A mostly helical surface that mixes greasy side chains with arginines and histidines poses a double problem: a binder has to cover the nonpolar parts without stranding the polar groups among them. Here that surface belonged to a Streptomyces protein containing the C-terminal domain of a TetR/AcrR family transcriptional regulator, and the binder was an 89-residue minibinder. Nothing was measured in a lab, so every structure and every outcome below was a computed prediction.

Target sequence: MLSVARALRRRLRDHPHLVALVHERGLTDRMFLPAQRVLAREAHAAGLRGERAAEFVRAVQFQVVGHVLVERNRERAPAQHPAQEELRDAVSAGDDPALARALARPVDTERLFTTAVGALVRALLAPREEHPGADGRPGSR

Starting binder sequence: MSKKEKEKKKRIKKRLKKLEKEAEKVKKEGNKELEKMVKEFIKALKNGASVDELSLIFVKILSYVIFNPLPHNDVLALPYKIIKELLED

Predicted structure:
């Protein structure tokens, strides 16, 4: 499951500018259609069906495409990243200089993707508690 | 026609000729599905297809390349550059 998502990310990252153009044209779903088929097979093998399988396919698609596009933009414009001082002022409300230093460093994008998508997949595959049906109100009349 | 538009058309025509050469490489390699899609793009471009129509064909080619092993021919860069040219004013 996670290995499929990582492979899809790597294949899209081989063509980051082309993926960006496709996204700008609103054609991302058409581009991703063969990957949706692969993800649907993975969802079915994991026992998901119907709406849960669709949720899985869309959630993974959004993460894969979203990471590829954001990673591309960060790689294209490294000078646009906020400096450590700006990060300290903006995000270290609790005086956390280690956080500001960490956010100022380059992102290990493969590790971040693996961590984020791994958690997402585990959540999507977790058994859902059945919502108790509202007890049918006694039939009036 | 403005001087800028004439230069744009010349660049597209040059890229079209290169793309026709790439299509012949694909044919020699025996990849019939890719050859069909690349020739579809060439024909549409010659017939004055819109950027939207060309983009749909390009997406088919890109999707195929992403999800299939390819020989060492580059059939993506030329359609991409043509579409980028057509999107510029």
């Amino acid at each position: 499951m996670l290995s499929v998502a990582r492979a899809l990310r790597r294949r899209l990252r081989d063509h980051p500018h082309l993926v960006a153009l496709v996204h700008e044209r609103g054609l991302t779903d058409r581009m991703f259609l063969p990957a949706q088929r692969v993800l649907a097979r993975e969802a079915h093998a994991a026992g998901l069906r119907g709406e849960r399988a669709a949720e899985f396919v869309r959630a993974v698609q959004f993460q894969v495409v979203g990471h590829v596009l954001v990673e591309r933009n960060r790689e294209r414009a490294p000078a646009q990243h906020p400096a450590q001082e700006e990060l300290r002022d903006a995000v270290s409300a609790g005086d956390d200089p280690a956080l500001a230093r960490a956010l100022a460093r380059p992102v290990d994008t493969e590790r971040l993707f693996t961590t984020a998508v791994g958690a997402l997949v585990r959540a999507l595959l977790a058994p859902r508690e059945e919502h108790p049906g509202a007890d049918g109100r006694p039939g009036s009349r | 026609m403005s001087k800028k538009e004439k230069e744009k058309k010349k660049r597209i025509k040059k890229r079209l000729k290169k793309l026709e050469k790439e299509a012949e490489k694909v044919k020699k390699e025996g990849n019939k599905e890719l050859e069909k899609m690349v020739k579809e793009f060439i024909k549409a471009l010659k017939n004055g297809a819109s950027v939207d129509e060309l983009s749909l064909i390009f997406v088919k080619i890109l999707s195929y390349v992403i999800f299939n092993p390819l020989p060492h021919n580059d059939v993506l860069a030329l359609p991409y550059k043509i579409i980028k040219e057509l999107l510029e004013d």

In the starting model, the binder's third helix ran from D52, paired with target R25, past target L27 and M31 to F67, beside target P34 and A35. Its fourth helix lay along target H15, H17, L18 and L21.

The first design changed L to A at position 62, and its predicted standing was about unchanged. In the third helix, L62 had rested against target H15, L18 and M31. The variant had no reliable pose, leaving it unclear how the loss of bulk was absorbed. The starting design was kept.

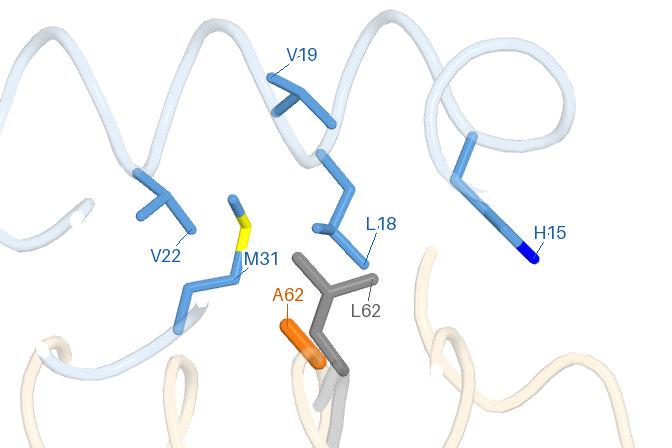
L to A at position 62, with the old side chain gray, the new one orange, and target residues including H15, L18 and M31 blue. In every panel, a dashed line is a polar contact in that particular model; the text goes by what most predictions agree on, which may be fewer bonds.

Changing D to W at position 52 and L to Q at position 56 gave a predicted loss. Binder D52 had formed a salt bridge with target R25, while L56 lay against target L27 and R30. The edits removed a charge and made a nonpolar contact polar. Either could have hurt, and no dependable pose emerged. Both were dropped.

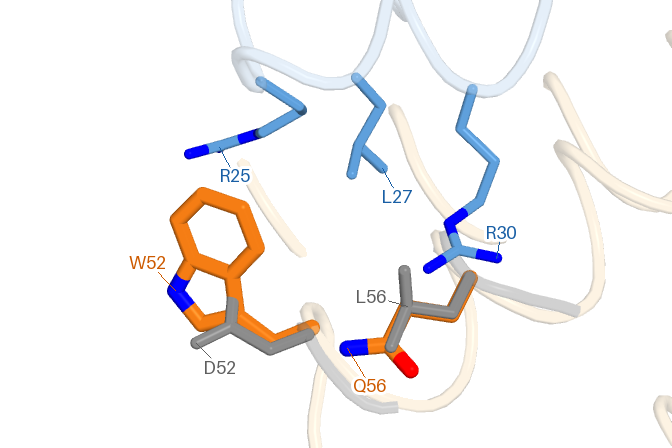
D to W at position 52 and L to Q at position 56, near target R25, L27 and R30.

With V to N at position 59 and L to Q at position 76, the design underperformed in silico. Binder V59 had nestled among target V22, L27, R30 and M31, and L76 had met target H15 and L18. Amides are costly to bury without hydrogen-bond partners, a plausible explanation, though the pose was uncertain and neither edit was tested alone. Neither was kept.

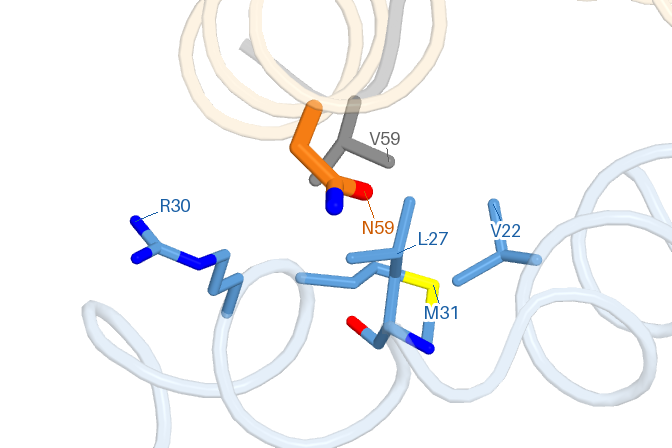
V to N at position 59, laid onto the earlier design's pose among target V22, L27, R30 and M31.

The edit F to Y at position 67 improved the modelled interface. Near the end of the third helix, F67 had touched target L8, P34 and A35; tyrosine stayed on P34 and A35 but left L8. Its hydroxyl may have suited a partly exposed edge, although the contacts did not explain the gain. This became the best design so far.

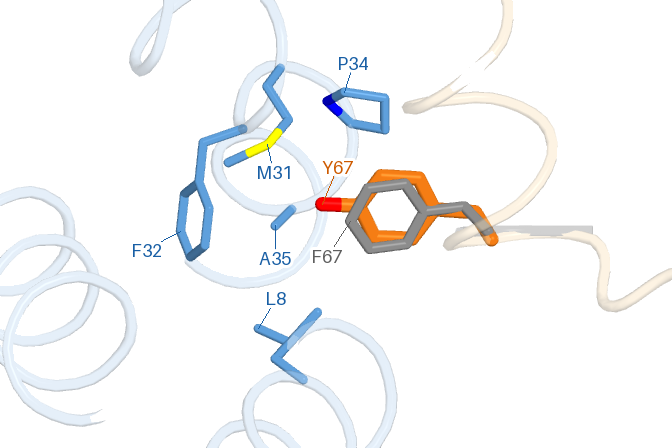
F to Y at position 67, beside target L8, P34 and A35.

Next came A to E at position 77, a large predicted gain. The alanine, in the fourth helix, had made no consistent contact with the target. Glutamate reached across and formed a hydrogen bond with target H17. A carboxylate is a good acceptor for a histidine NH, so the edit probably turned an idle position into a polar anchor. It was carried forward.

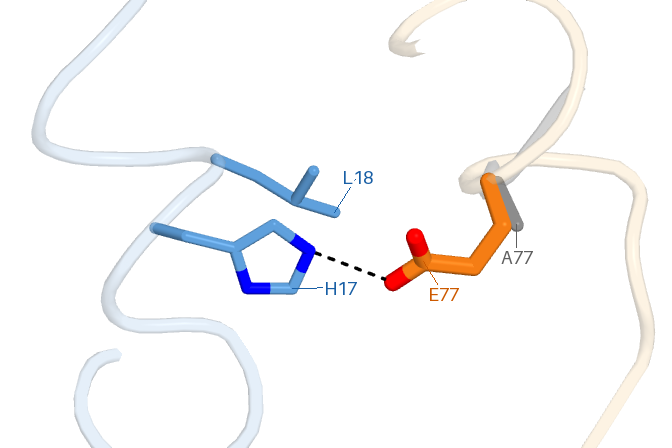
A to E at position 77, near target H17 and L18.

A design with L to V at position 62 and L to P at position 76 outperformed the best design so far in silico. Binder V62 kept target L18 and M31 and exchanged H15 for V22, while P76 held L18 but released H15. Binder V65 took up H15, and binder S55 now lay against target R25 and hydrogen-bonded to it. The smaller residues may have let the helices settle differently, but this comparison could not divide the credit. Both edits were retained.

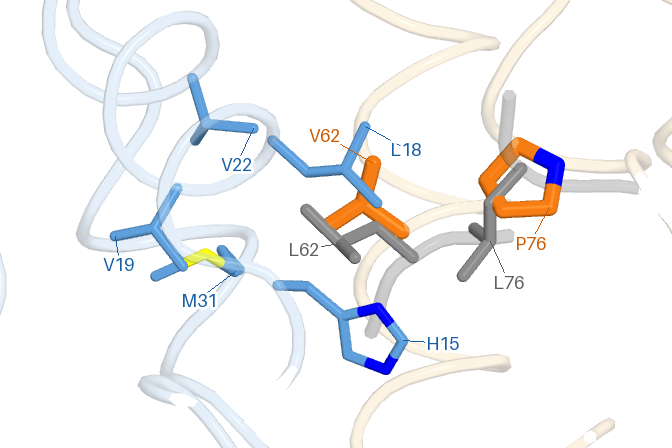
L to V at position 62 and L to P at position 76, with target H15, L18, V22 and M31.

After Y to V at position 67, the modelled interface deteriorated. Valine still met target P34 and A35 and added V38. Binder S63 moved against P34 but lost its hydrogen bond to the target M31 backbone, while the backbones of binder V65 and N68 bonded to target R11. The new contacts evidently did not compensate, perhaps because a short, branched side chain could not cover the patch as a flat ring did. Y67 stayed.

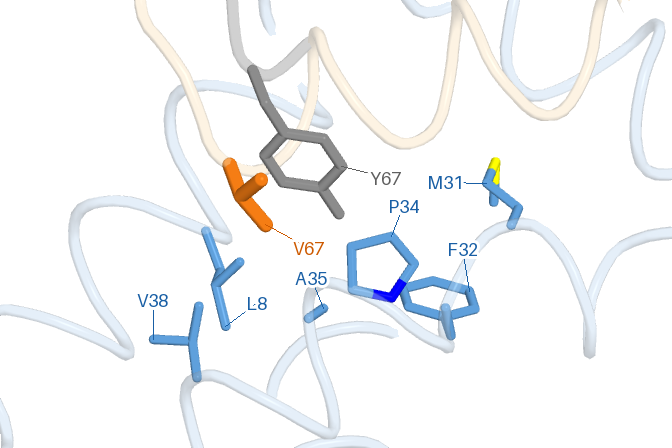
Y to V at position 67, near target P34, A35 and V38.

The edit P to L at position 76 was expected to give a weaker binder. Leucine touched target L18 just as proline had, but binder K84, farther along the fourth helix, came away from target L21. Proline restricts the backbone and often suits the start of a helix, so it may have helped position this one. The reversal supported a contribution from P76 itself, and the proline was kept.

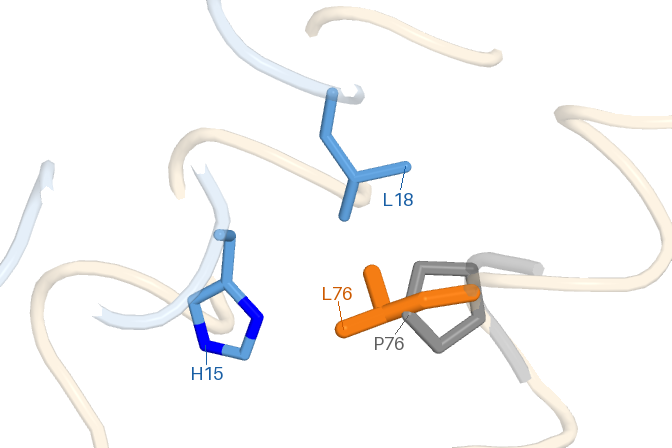
P to L at position 76, beside target H15 and L18.

Replacing S with D at position 55 brought a large predicted loss. Serine had hydrogen-bonded to target R25; aspartate formed a salt bridge with it and touched target L27. However, binder D52 lost its own bridge to R25, and binder L56 left L27. Binder F58 shifted from target L18 to L27, while binder V65 and I66 picked up target L18 and R11, respectively. The neighbouring acids seemed to compete for the same arginine and disturb the helix's seating. S55 was retained.

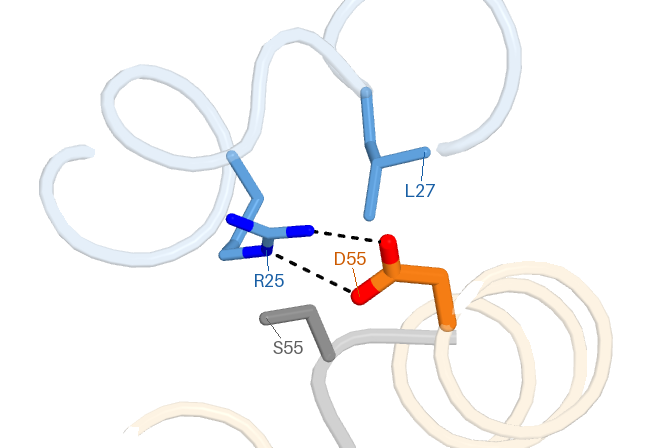
S to D at position 55, with target R25 and L27.

Changing I to L at position 83 made no clear difference in silico. Both side chains reached from the fourth helix to target L21. They are equally large and similarly nonpolar, and this contact appeared indifferent to where the chain branched. The best design so far kept I83.

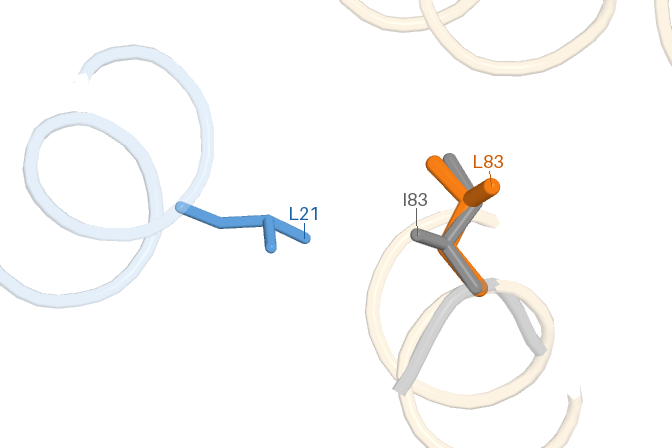
I to L at position 83, against target L21.

When Y to V at position 67 was combined with P to L at position 76, the modelled interface deteriorated sharply. Binder V67 again met target P34, A35 and V38, and L76 met target L18. Binder S63 traded its bond to the target M31 backbone for contact with P34, and binder K84 left target L21. Each edit had been unfavorable alone, and their costs appeared to accumulate across the two helices. The pair was discarded.

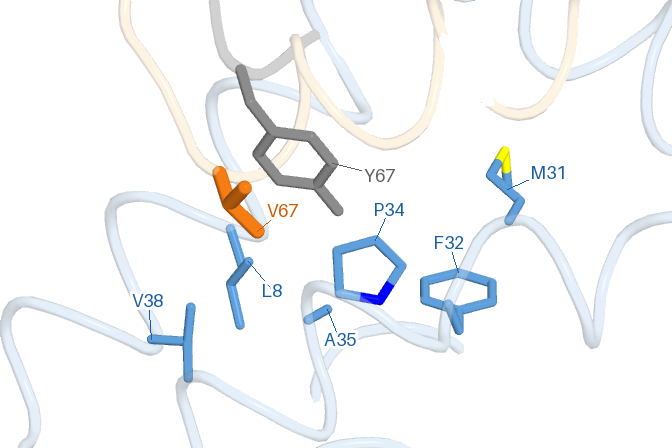
Y to V at position 67 in the doubly edited design, near target P34, A35 and V38.

The design carrying E to Q at position 77 underperformed in silico. Glutamate had lain against target H17 and hydrogen-bonded to it, whereas glutamine only grazed target L18. Since the two are nearly the same shape, the charged carboxylate was probably what held the histidine. E77 stayed.

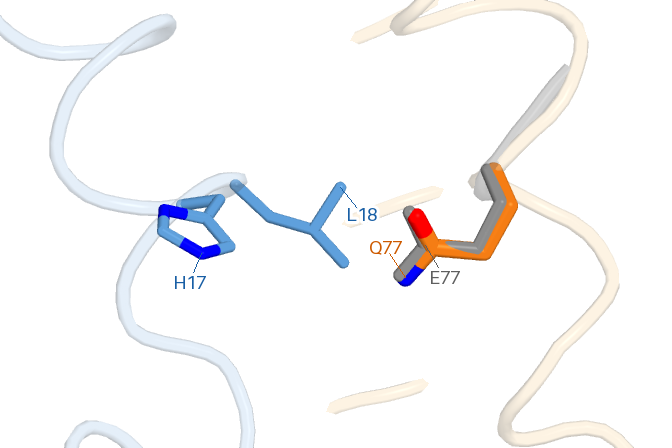
E to Q at position 77, beside target H17 and L18.

Pairing V to I at position 59 with Y to D at position 80 was expected to give a much weaker binder. V59 had sat among target V22, L27, R30 and M31, and Y80 had spanned target H17, L18 and L21. Isoleucine could have crowded its site, and aspartate put a short, charged group where a ring had covered leucines. Without a trustworthy pose or separate tests, the cause remained open. Neither edit was adopted.

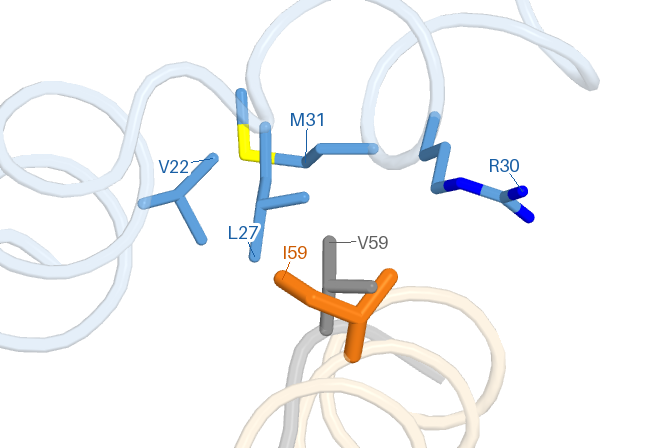
V to I at position 59, among target V22, L27, R30 and M31.

The edits D to N at position 52 and Y to L at position 67 produced a predicted loss. At binder position 52, the salt bridge to target R25 became a hydrogen bond. Binder L67 kept target P34 and A35, while binder S63 gained P34 and the binder V65 backbone bonded to target R11. The missing charge, the missing ring or both could have been responsible. D52 and Y67 were kept.

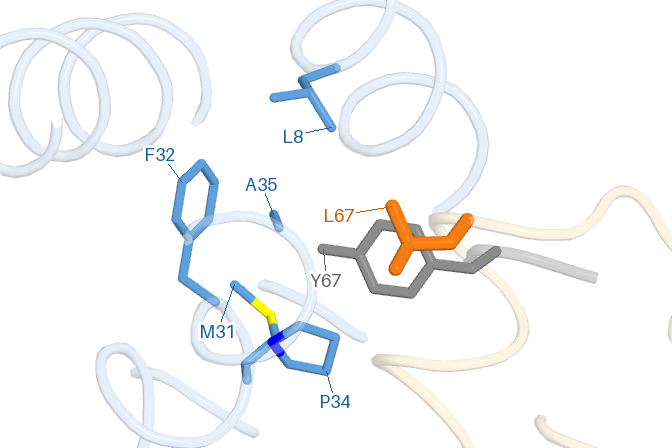
Y to L at position 67, near target P34 and A35.

With E to L at position 77, the modelled interface deteriorated. Leucine could not hydrogen-bond to target H17 and merely brushed target L18. Binder V65 also lost target H15, while binder I66 gained target R11. As with alanine and glutamine here, the absence of the bond to H17 was the likely weakness. The edit was dropped.

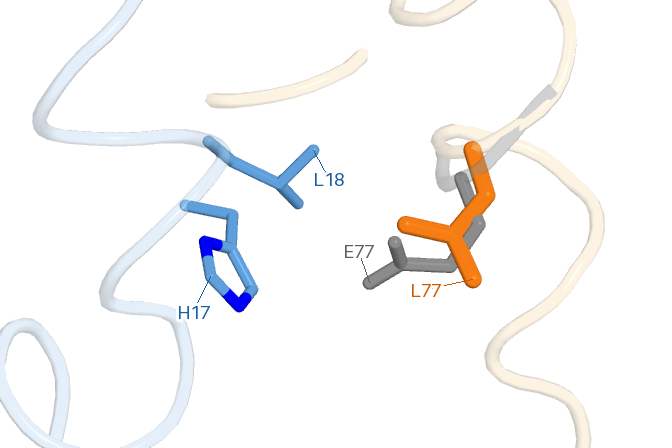
E to L at position 77, near target H17 and L18.

The edit V to L at position 59 was expected to yield a weaker binder. Leucine kept target L27, R30 and M31 but lost V22. Binder L56 came off R30, and binder S63 lost its bond to the M31 backbone. The longer side chain may have fitted poorly and nudged the third helix out of place, so V59 stayed.

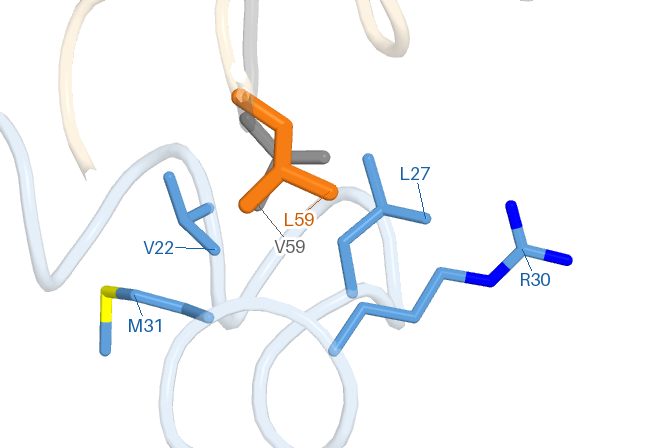
V to L at position 59, among target V22, L27, R30 and M31.

The best design overall carried L to V at position 62, F to Y at position 67, L to P at position 76 and A to E at position 77. It far outperformed the starting design in silico, and its interface was predicted with confidence.

Final binder sequence: MSKKEKEKKKRIKKRLKKLEKEAEKVKKEGNKELEKMVKEFIKALKNGASVDELSLIFVKIVSYVIYNPLPHNDVPELPYKIIKELLED

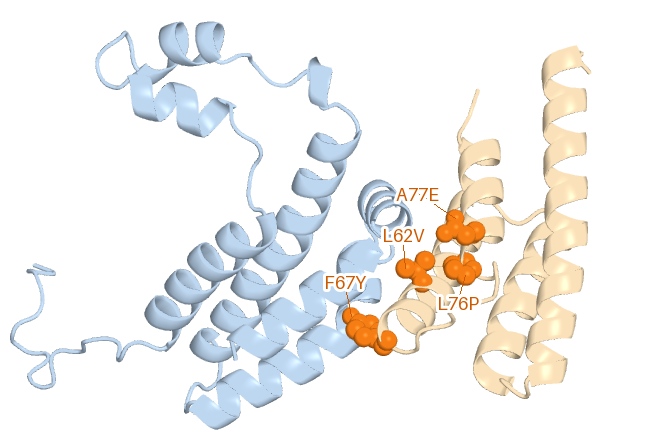
The whole final complex, with the target pale blue, the binder pale orange, and side chains that differ from the start as orange spheres.

The predictions favored a closely fitted nonpolar core over target L18, V22, L27 and M31, supplied by binder L56, F58, V59, V62 and I66, with S63 bonded to the M31 backbone. Valine was preferred to leucine at binder position 59, and tyrosine was the best residue tried at 67, over target P34 and A35. On the fourth helix, they favored proline at 76 and glutamate at 77, facing target H17, and accepted either isoleucine or leucine at 83. Binder Y80 covered target H17, L18 and L21, though its contribution was never isolated. At target R25, the favored arrangement was acidic D52 with small, neutral S55. The predictions argued against a second acid at 55, an uncharged residue at 77, an aliphatic side chain at 67 and, less certainly, polar replacements in the core.